A binder for this HEPN domain protein faced a mixed chemical problem: a largely helical surface, crowded with acidic side chains, that also exposed a few hydrophobic and aromatic ones. A nanobody had to cover the greasy parts without stranding the charges around them. All the structures and outcomes here were computed, and none was measured in an assay.

Target sequence: MMAVKPDLEEFEESYRSARMYHHRAQQFLSGGQHFSVVFNVASVALENYLIALCYLHGVDPGNHNYTCLMDAVETVIEVPLELNQEIRSLDFIFGICSLENYYHGTPELSDSTRVLSMCDQIQKLIDPTKRG

Starting nanobody: DVQLVESGGGSVQAGGSLRLSCAASGRTSNIYVMAWFRQAPGKEREFVVAILLPTGSISYADSVKGRFTISVDNAKDTVYLQMNSLKPEDTAVYYCAAFVYSRRRKSSSTYWGLGTQVTVSS

This is the structural model for those sequences.
Amino acid sequence: MMAVKPDLEEFEESYRSARMYHHRAQQFLSGGQHFSVVFNVASVALENYLIALCYLHGVDPGNHNYTCLMDAVETVIEVPLELNQEIRSLDFIFGICSLENYYHGTPELSDSTRVLSMCDQIQKLIDPTKRG
Amino acid sequence: DVQLVESGGGSVQAGGSLRLSCAASGRTSNIYVMAWFRQAPGKEREFVVAILLPTGSISYADSVKGRFTISVDNAKDTVYLQMNSLKPEDTAVYYCAAFVYSRRRKSSSTYWGLGTQVTVSS
Repeated sequence: MMAVKPDLEEFEESYRSARMYHHRAQQFLSGGQHFSVVFNVASVALENYLIALCYLHGVDPGNHNYTCLMDAVETVIEVPLELNQEIRSLDFIFGICSLENYYHGTPELSDSTRVLSMCDQIQKLIDPTKRG
Repeated sequence: DVQLVESGGGSVQAGGSLRLSCAASGRTSNIYVMAWFRQAPGKEREFVVAILLPTGSISYADSVKGRFTISVDNAKDTVYLQMNSLKPEDTAVYYCAAFVYSRRRKSSSTYWGLGTQVTVSS
């Protein structure tokens, strides 16, 4: 029988970072910042939310690309299928693992708001008392 | 498994158009992204366009925005790439890719076609 124990110290650090970047991305969006900046900050927030979700459930997040993070998350929690697929697609559509270079294209408003929506949904899985 | 067959490649003068097709067969129900990549001689494979099937969200590489259009015929499990205003720098082998996630098997897989040559002469 495998004992699944949260890594609460790593969880708190990752969750704090996720919330900080999430809030920052929302501020940048409302303040009229360039959509690629909003997209980048929201993507960092999403990465940290997924890492936090892993630690909350005692799973090593492993590699931090979205496909690997989602594989880890899905070993302990069932994310709604469409959200799962949307998050995974970020590795391929935007090259998120290489945030310094947008070889796949410049993010638009809809891309930024979609990542922010992913952040909202994952945050609710971590703390279901939140409303996005 | 998923098999992908590209067609529609060929030679065209700069400014011309081509339409590529990618027919998917096999276990296609778990495909969540269909994409086109290309590789010119001596260069790394590069992203062209992808569509997220559940939502219809599309992302184009900056180099092809406004010239290329992806579309899907779900009834035929076929993805198309309409390429307009072609330039010599679009010359490459074009590959179709399917990204699959099976929740039942807890696994991700990527499937590639064999590619179709597009040649654009000046």

Numbering runs sequentially along each chain, without an antibody scheme. At the start, the binder's Y32 and V33 in CDR1 lay against the target helix bearing Q85, R88 and S89. In CDR3, F99 met the target's F92, while Y101, R103 and K106 gathered around the target's E74. CDR2 and the framework added contacts on either side of the target's F92.

The first design combined T55Y in CDR2 with R103A in CDR3, and predicted affinity fell sharply relative to the start. The binder's T55 had rested against the target's E82 and E86. Its R103 had formed a salt bridge with the target's E74, lain along E78 and L81, and hydrogen-bonded to the V79 backbone. Alanine can supply neither that charge nor that reach, but with no reliable pose and two substitutions, the cause stayed open.

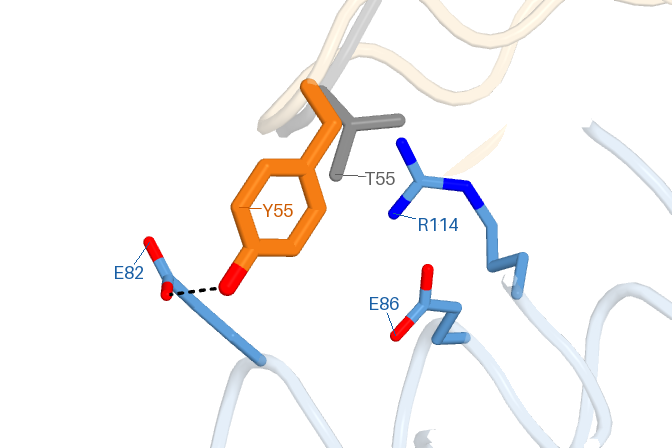
T55Y beside the target's E82, E86 and R114, with the old side chain gray, the new one orange and target residues blue. These views use one predicted model apiece and draw its polar contacts as dashes; the text counts only contacts that most of the models share.

A50K with P54G, both in CDR2, looked likely to make the binder far less potent than the start. The binder's A50 had only grazed the target's I93, and P54 had skimmed E82 and Q85. No dependable complex emerged. A lysine may have been awkward beside a hydrophobic residue, or glycine may have loosened the loop.

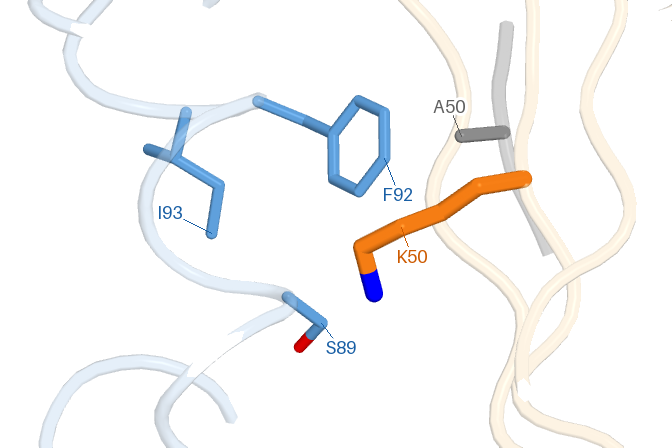
A50K near the target's S89, F92 and I93.

Where P54I and R103S were made together, modelled affinity dropped below that of the start. The binder's I54 packed against the target's E82, but S103 held no lasting contact, and binder S108 lost its hydrogen bond to the target's D71. Losing the arginine's interactions plausibly outweighed the new packing.

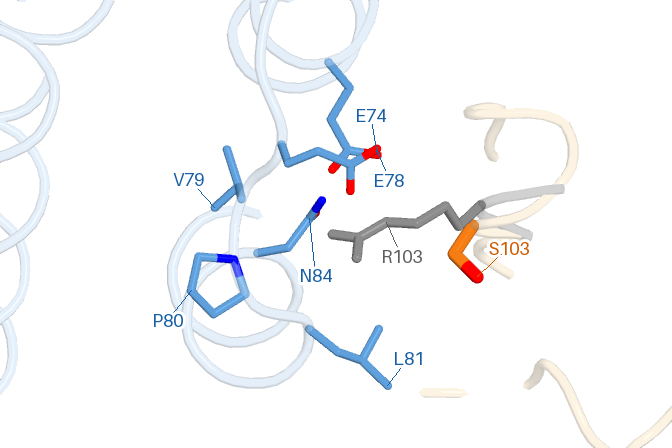
R103S with the target's E74, E78, V79 and L81.

When F99P went into CDR3, predicted affinity rose. Proline still touched the target's F92, and now the binder's V33, A35 and F37 did too, although binder S59 and D62 gave up some contacts. My reading is that the smaller ring let the target's phenylalanine settle among several binder side chains. This became the best design so far.

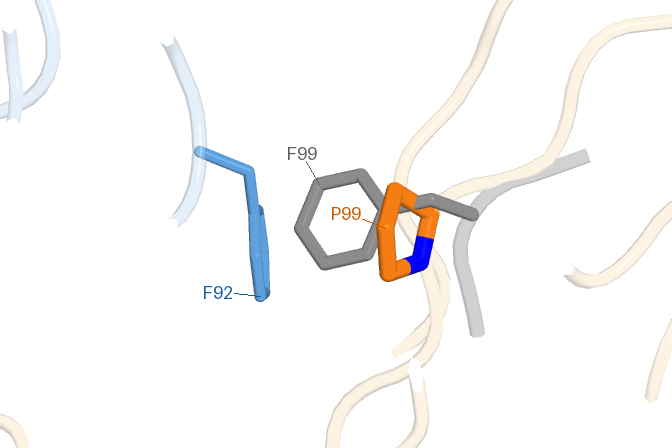
F99P next to the target's F92.

The variant adding S57K in CDR2 and T110K in CDR3 had higher computed affinity than the best design so far. Both original residues had hardly reached the target. Binder K57 now formed a salt bridge with the target's D111 and leaned on R114, while binder K110 paired with the target's E100 and packed against F92. Long cationic side chains suit acids just beyond the reach of serine or threonine, though neither lysine could be credited alone. Both were carried forward with P99.

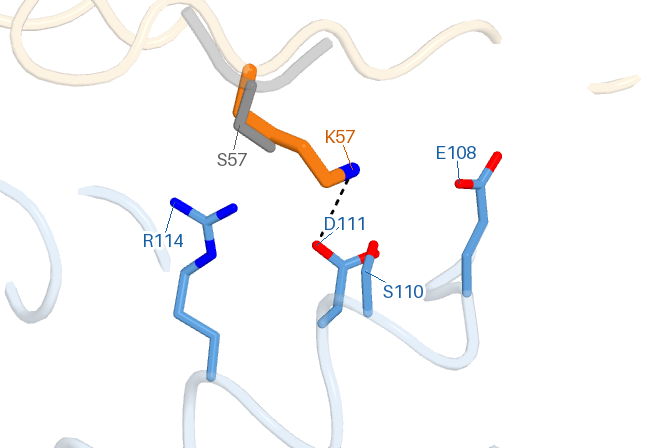
S57K among the target's E108, S110, D111 and R114.

P54R with R103K was predicted to make the binder less potent than the best design so far. Binder R54 traded proline's contact with the target's Q85 for a salt bridge to E86, and binder K103 bridged both E74 and E78 of the target. Meanwhile the binder's A35 and F37 came away from the target's F92. Extra charge pairs did not guarantee a gain, perhaps because exposed salt bridges repay little of what lost packing costs.

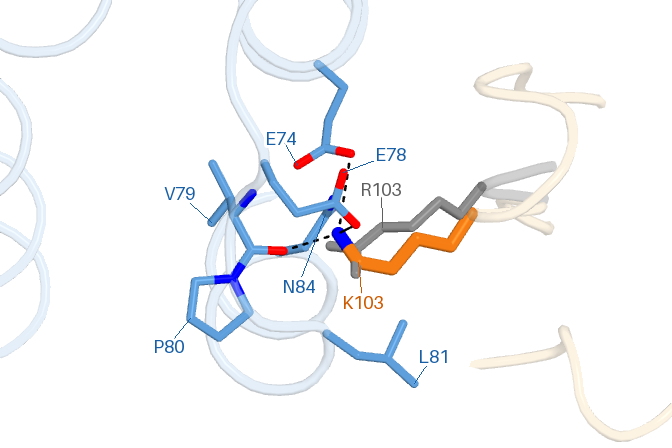
R103K with the target's E74, E78, V79 and L81.

With V33I in CDR1 and S59L in CDR2, expected affinity fell a long way. Binder I33 kept valine's contacts with the target's S89 and F92 and added I93, while binder L59 also pressed on I93, which serine had barely met. However, the binder's Y32 left the target's S89, and its F47 left I93. The added bulk may have displaced neighbours that already fitted.

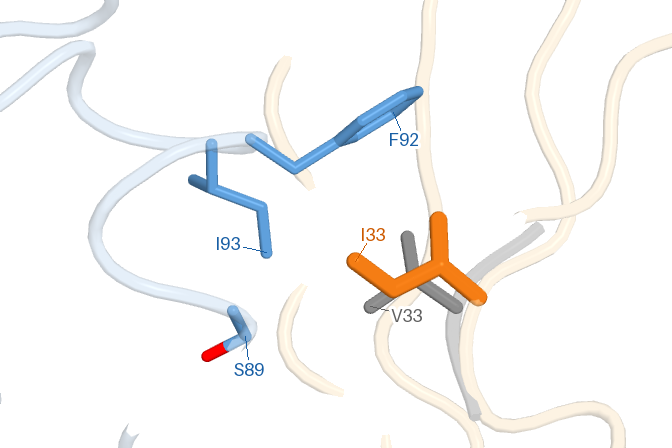
V33I facing the target's S89, F92 and I93.

When P99Y and R103T were put into CDR3, predicted affinity dropped steeply. No trustworthy pose remained to inspect. The pair put a large ring back beside the target's F92 and removed the charge facing its E74, and either could have done the damage.

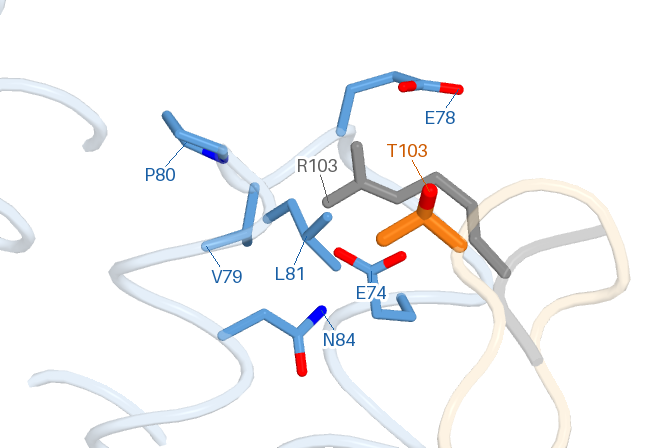
R103T near the target's E74, E78, V79 and L81.

The variant with K57Q and Y101L had much lower computed affinity than the best design so far. Neutral Q57 on the binder lost the salt bridge to the target's D111. Binder L101 still touched the target's R88 but could not replace tyrosine's hydrogen bond to E74. The binder's unchanged R103 also lost its hold on the target's E74, E78 and V79, suggesting that the tyrosine helped position it.

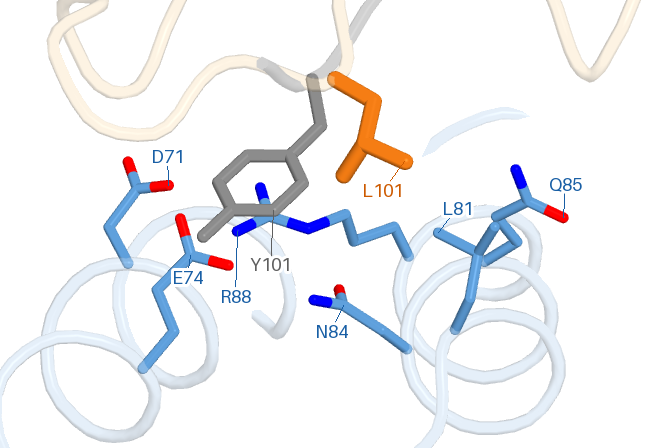
Y101L with the target's E74, N84, Q85 and R88.

R103I alone was predicted to leave the binder far less potent. Isoleucine kept contact with the target's L81 but lost the E74 salt bridge, the packing on E78 and the hydrogen bond to the V79 backbone. This single substitution suggested that hydrophobic contact could not stand in for arginine's polar end.

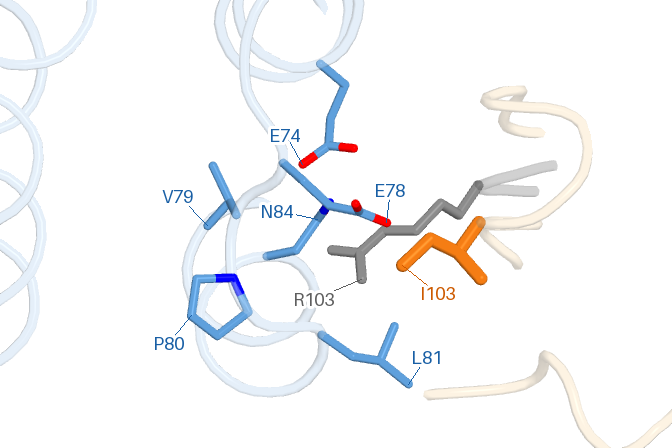
R103I beside the target's E74, E78, V79 and L81.

Where P99M and K110T were made, modelled affinity declined. Both new residues still touched the target's F92, but the salt bridge to its E100 disappeared. The binder's R45 and F47 also lost backbone hydrogen bonds to the target's Y103. The missing charge, the loss of proline's compact rigidity, or both could have been responsible.

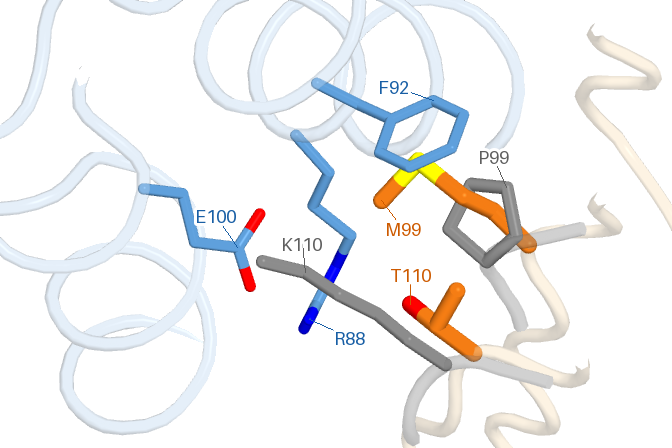
K110T and P99M with the target's R88, F92 and E100.

When L52Y went into CDR2, predicted affinity held about level. Leucine had touched only the target's E86, whereas tyrosine spread across Q85, E86, S89 and I93 and hydrogen-bonded to the E86 backbone. The pose shifted, though, and the binder's A35 and F37 left the target's F92. Gains and losses apparently cancelled, and the substitution was not kept.

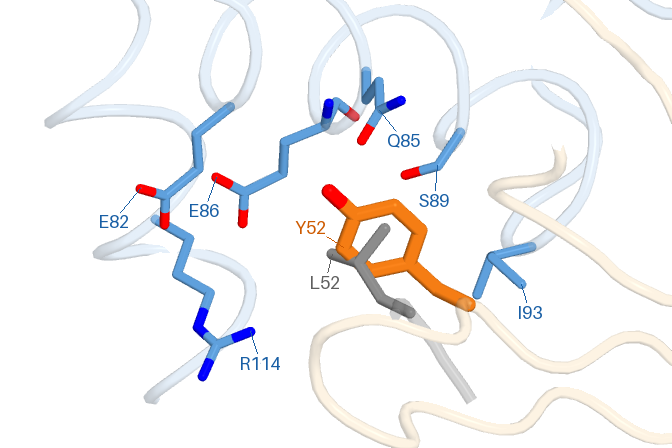
L52Y along the target's Q85, E86, S89 and I93.

The variant pairing S59Y with Y101T had far lower computed affinity than the best design so far. Binder Y59 reached the target's I93, F94 and Y103 and hydrogen-bonded to D111, much more than serine had managed. Binder T101, however, kept none of tyrosine's contacts with the target's E74, N84 and R88, and the pose moved. Filling one region seemingly could not make up for emptying another.

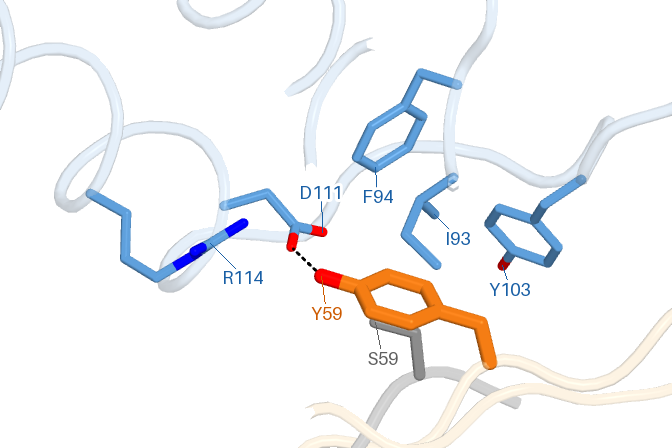
S59Y among the target's I93, F94, Y103 and D111.

V33P by itself was expected to make the binder much less potent. The valine had packed against the target's S89 and F92, and with proline there was no credible pose. Proline removes a backbone hydrogen-bond donor and restricts the chain, so it may have distorted the end of CDR1.

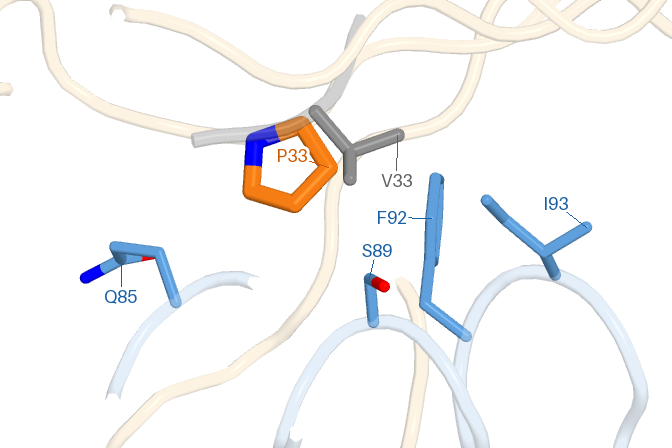
V33P near the target's Q85, S89, F92 and I93.

With R103K made alone, predicted affinity went down. Lysine formed salt bridges with the target's E74 and E78 and kept the V79 backbone hydrogen bond, but no longer packed on L81, and the binder's Y101 stopped packing against the target's E74. Positive charge was evidently only part of the job, and arginine's broad, flat guanidinium group probably fitted better.

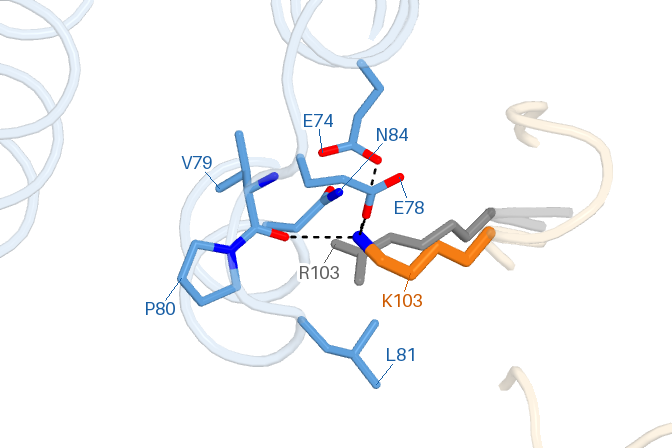
R103K facing the target's E74, E78, V79 and L81.

When P54T was put into CDR2, computed affinity fell. Proline had packed against the target's Q85, while threonine only brushed Q85 and E86. Losing that nonpolar contact may have mattered, though so small a change in contacts explains little.

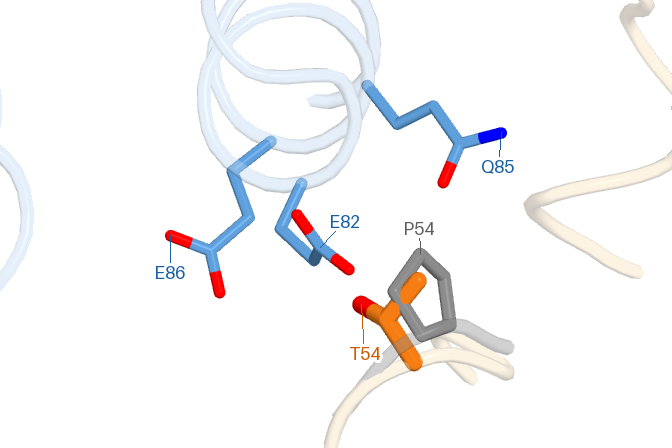
P54T beside the target's E82, Q85 and E86.

The variant carrying K57R and R103D had much lower predicted affinity than the best design so far, and no reliable pose. The first substitution preserved the charge near the target's D111, whereas the second placed an acid by its E74 and E78. Repulsion there was the likelier cause, but the pair could not settle it.

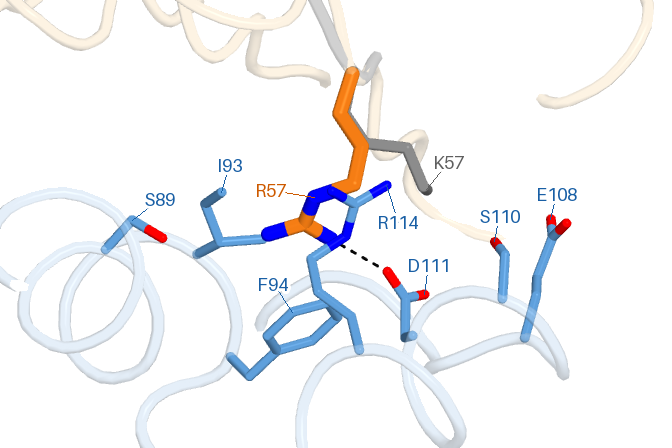
K57R near the target's F94, E108, D111 and R114.

L52A with P54I, both in CDR2, was predicted to make the binder more potent than the best design so far. Binder position 52 moved from the target's E86 to I93, and position 54 from Q85 to E82. In the shifted pose, the binder's S29 gained a backbone hydrogen bond to the target's Q85, and binder Y32 reached F92 as A35 and F37 withdrew. Trimming one side chain while enlarging another may have reseated the loop, though neither was tried alone. Both were kept.

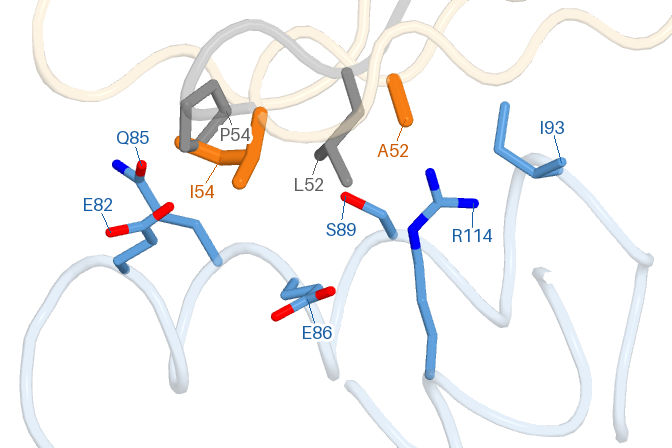
L52A and P54I with the target's E82, Q85, E86 and I93.

That design was the best overall, carrying L52A, P54I, S57K, F99P and T110K. Its modelled interface was confident, and its predicted binding was far better than at the start.

Final nanobody: DVQLVESGGGSVQAGGSLRLSCAASGRTSNIYVMAWFRQAPGKEREFVVAIALITGKISYADSVKGRFTISVDNAKDTVYLQMNSLKPEDTAVYYCAAPVYSRRRKSSSKYWGLGTQVTVSS

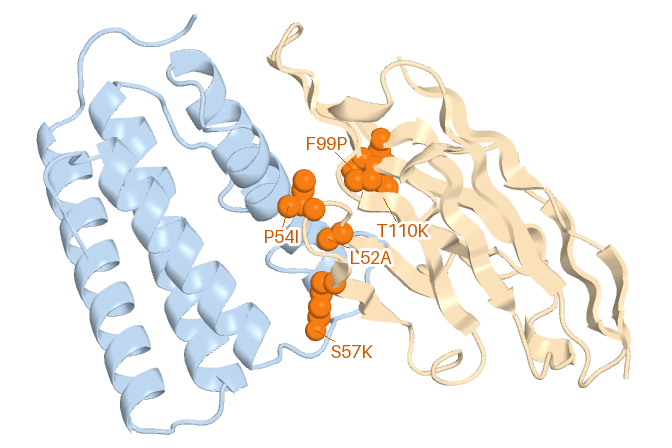
The final complex, with the target pale blue, the binder pale orange and side chains that differ from the start as orange spheres.

For this target, the predictions favor arginine at binder position 103, serving the target's E74, E78 and V79 backbone, with binder Y101 beside it on the target's E74 and R88. Around the target's F92 they favor compact P99 and V33 on the binder, supported by Y32. In CDR2 they favor the pairing of a small A52 with a nonpolar I54, and a lysine at 57 reaching the target's E108 and D111. The binder's K110 is less certain, since it arrived with K57 and was not among the final contacts.

The predictions argue against replacing binder R103, even with lysine, and against proline at binder 33 or threonine at 54. Shortening binder Y101 and enlarging 33 or 59 also fared poorly, though only in combinations. Additional contacts were no assurance of better predicted binding when existing ones were disturbed.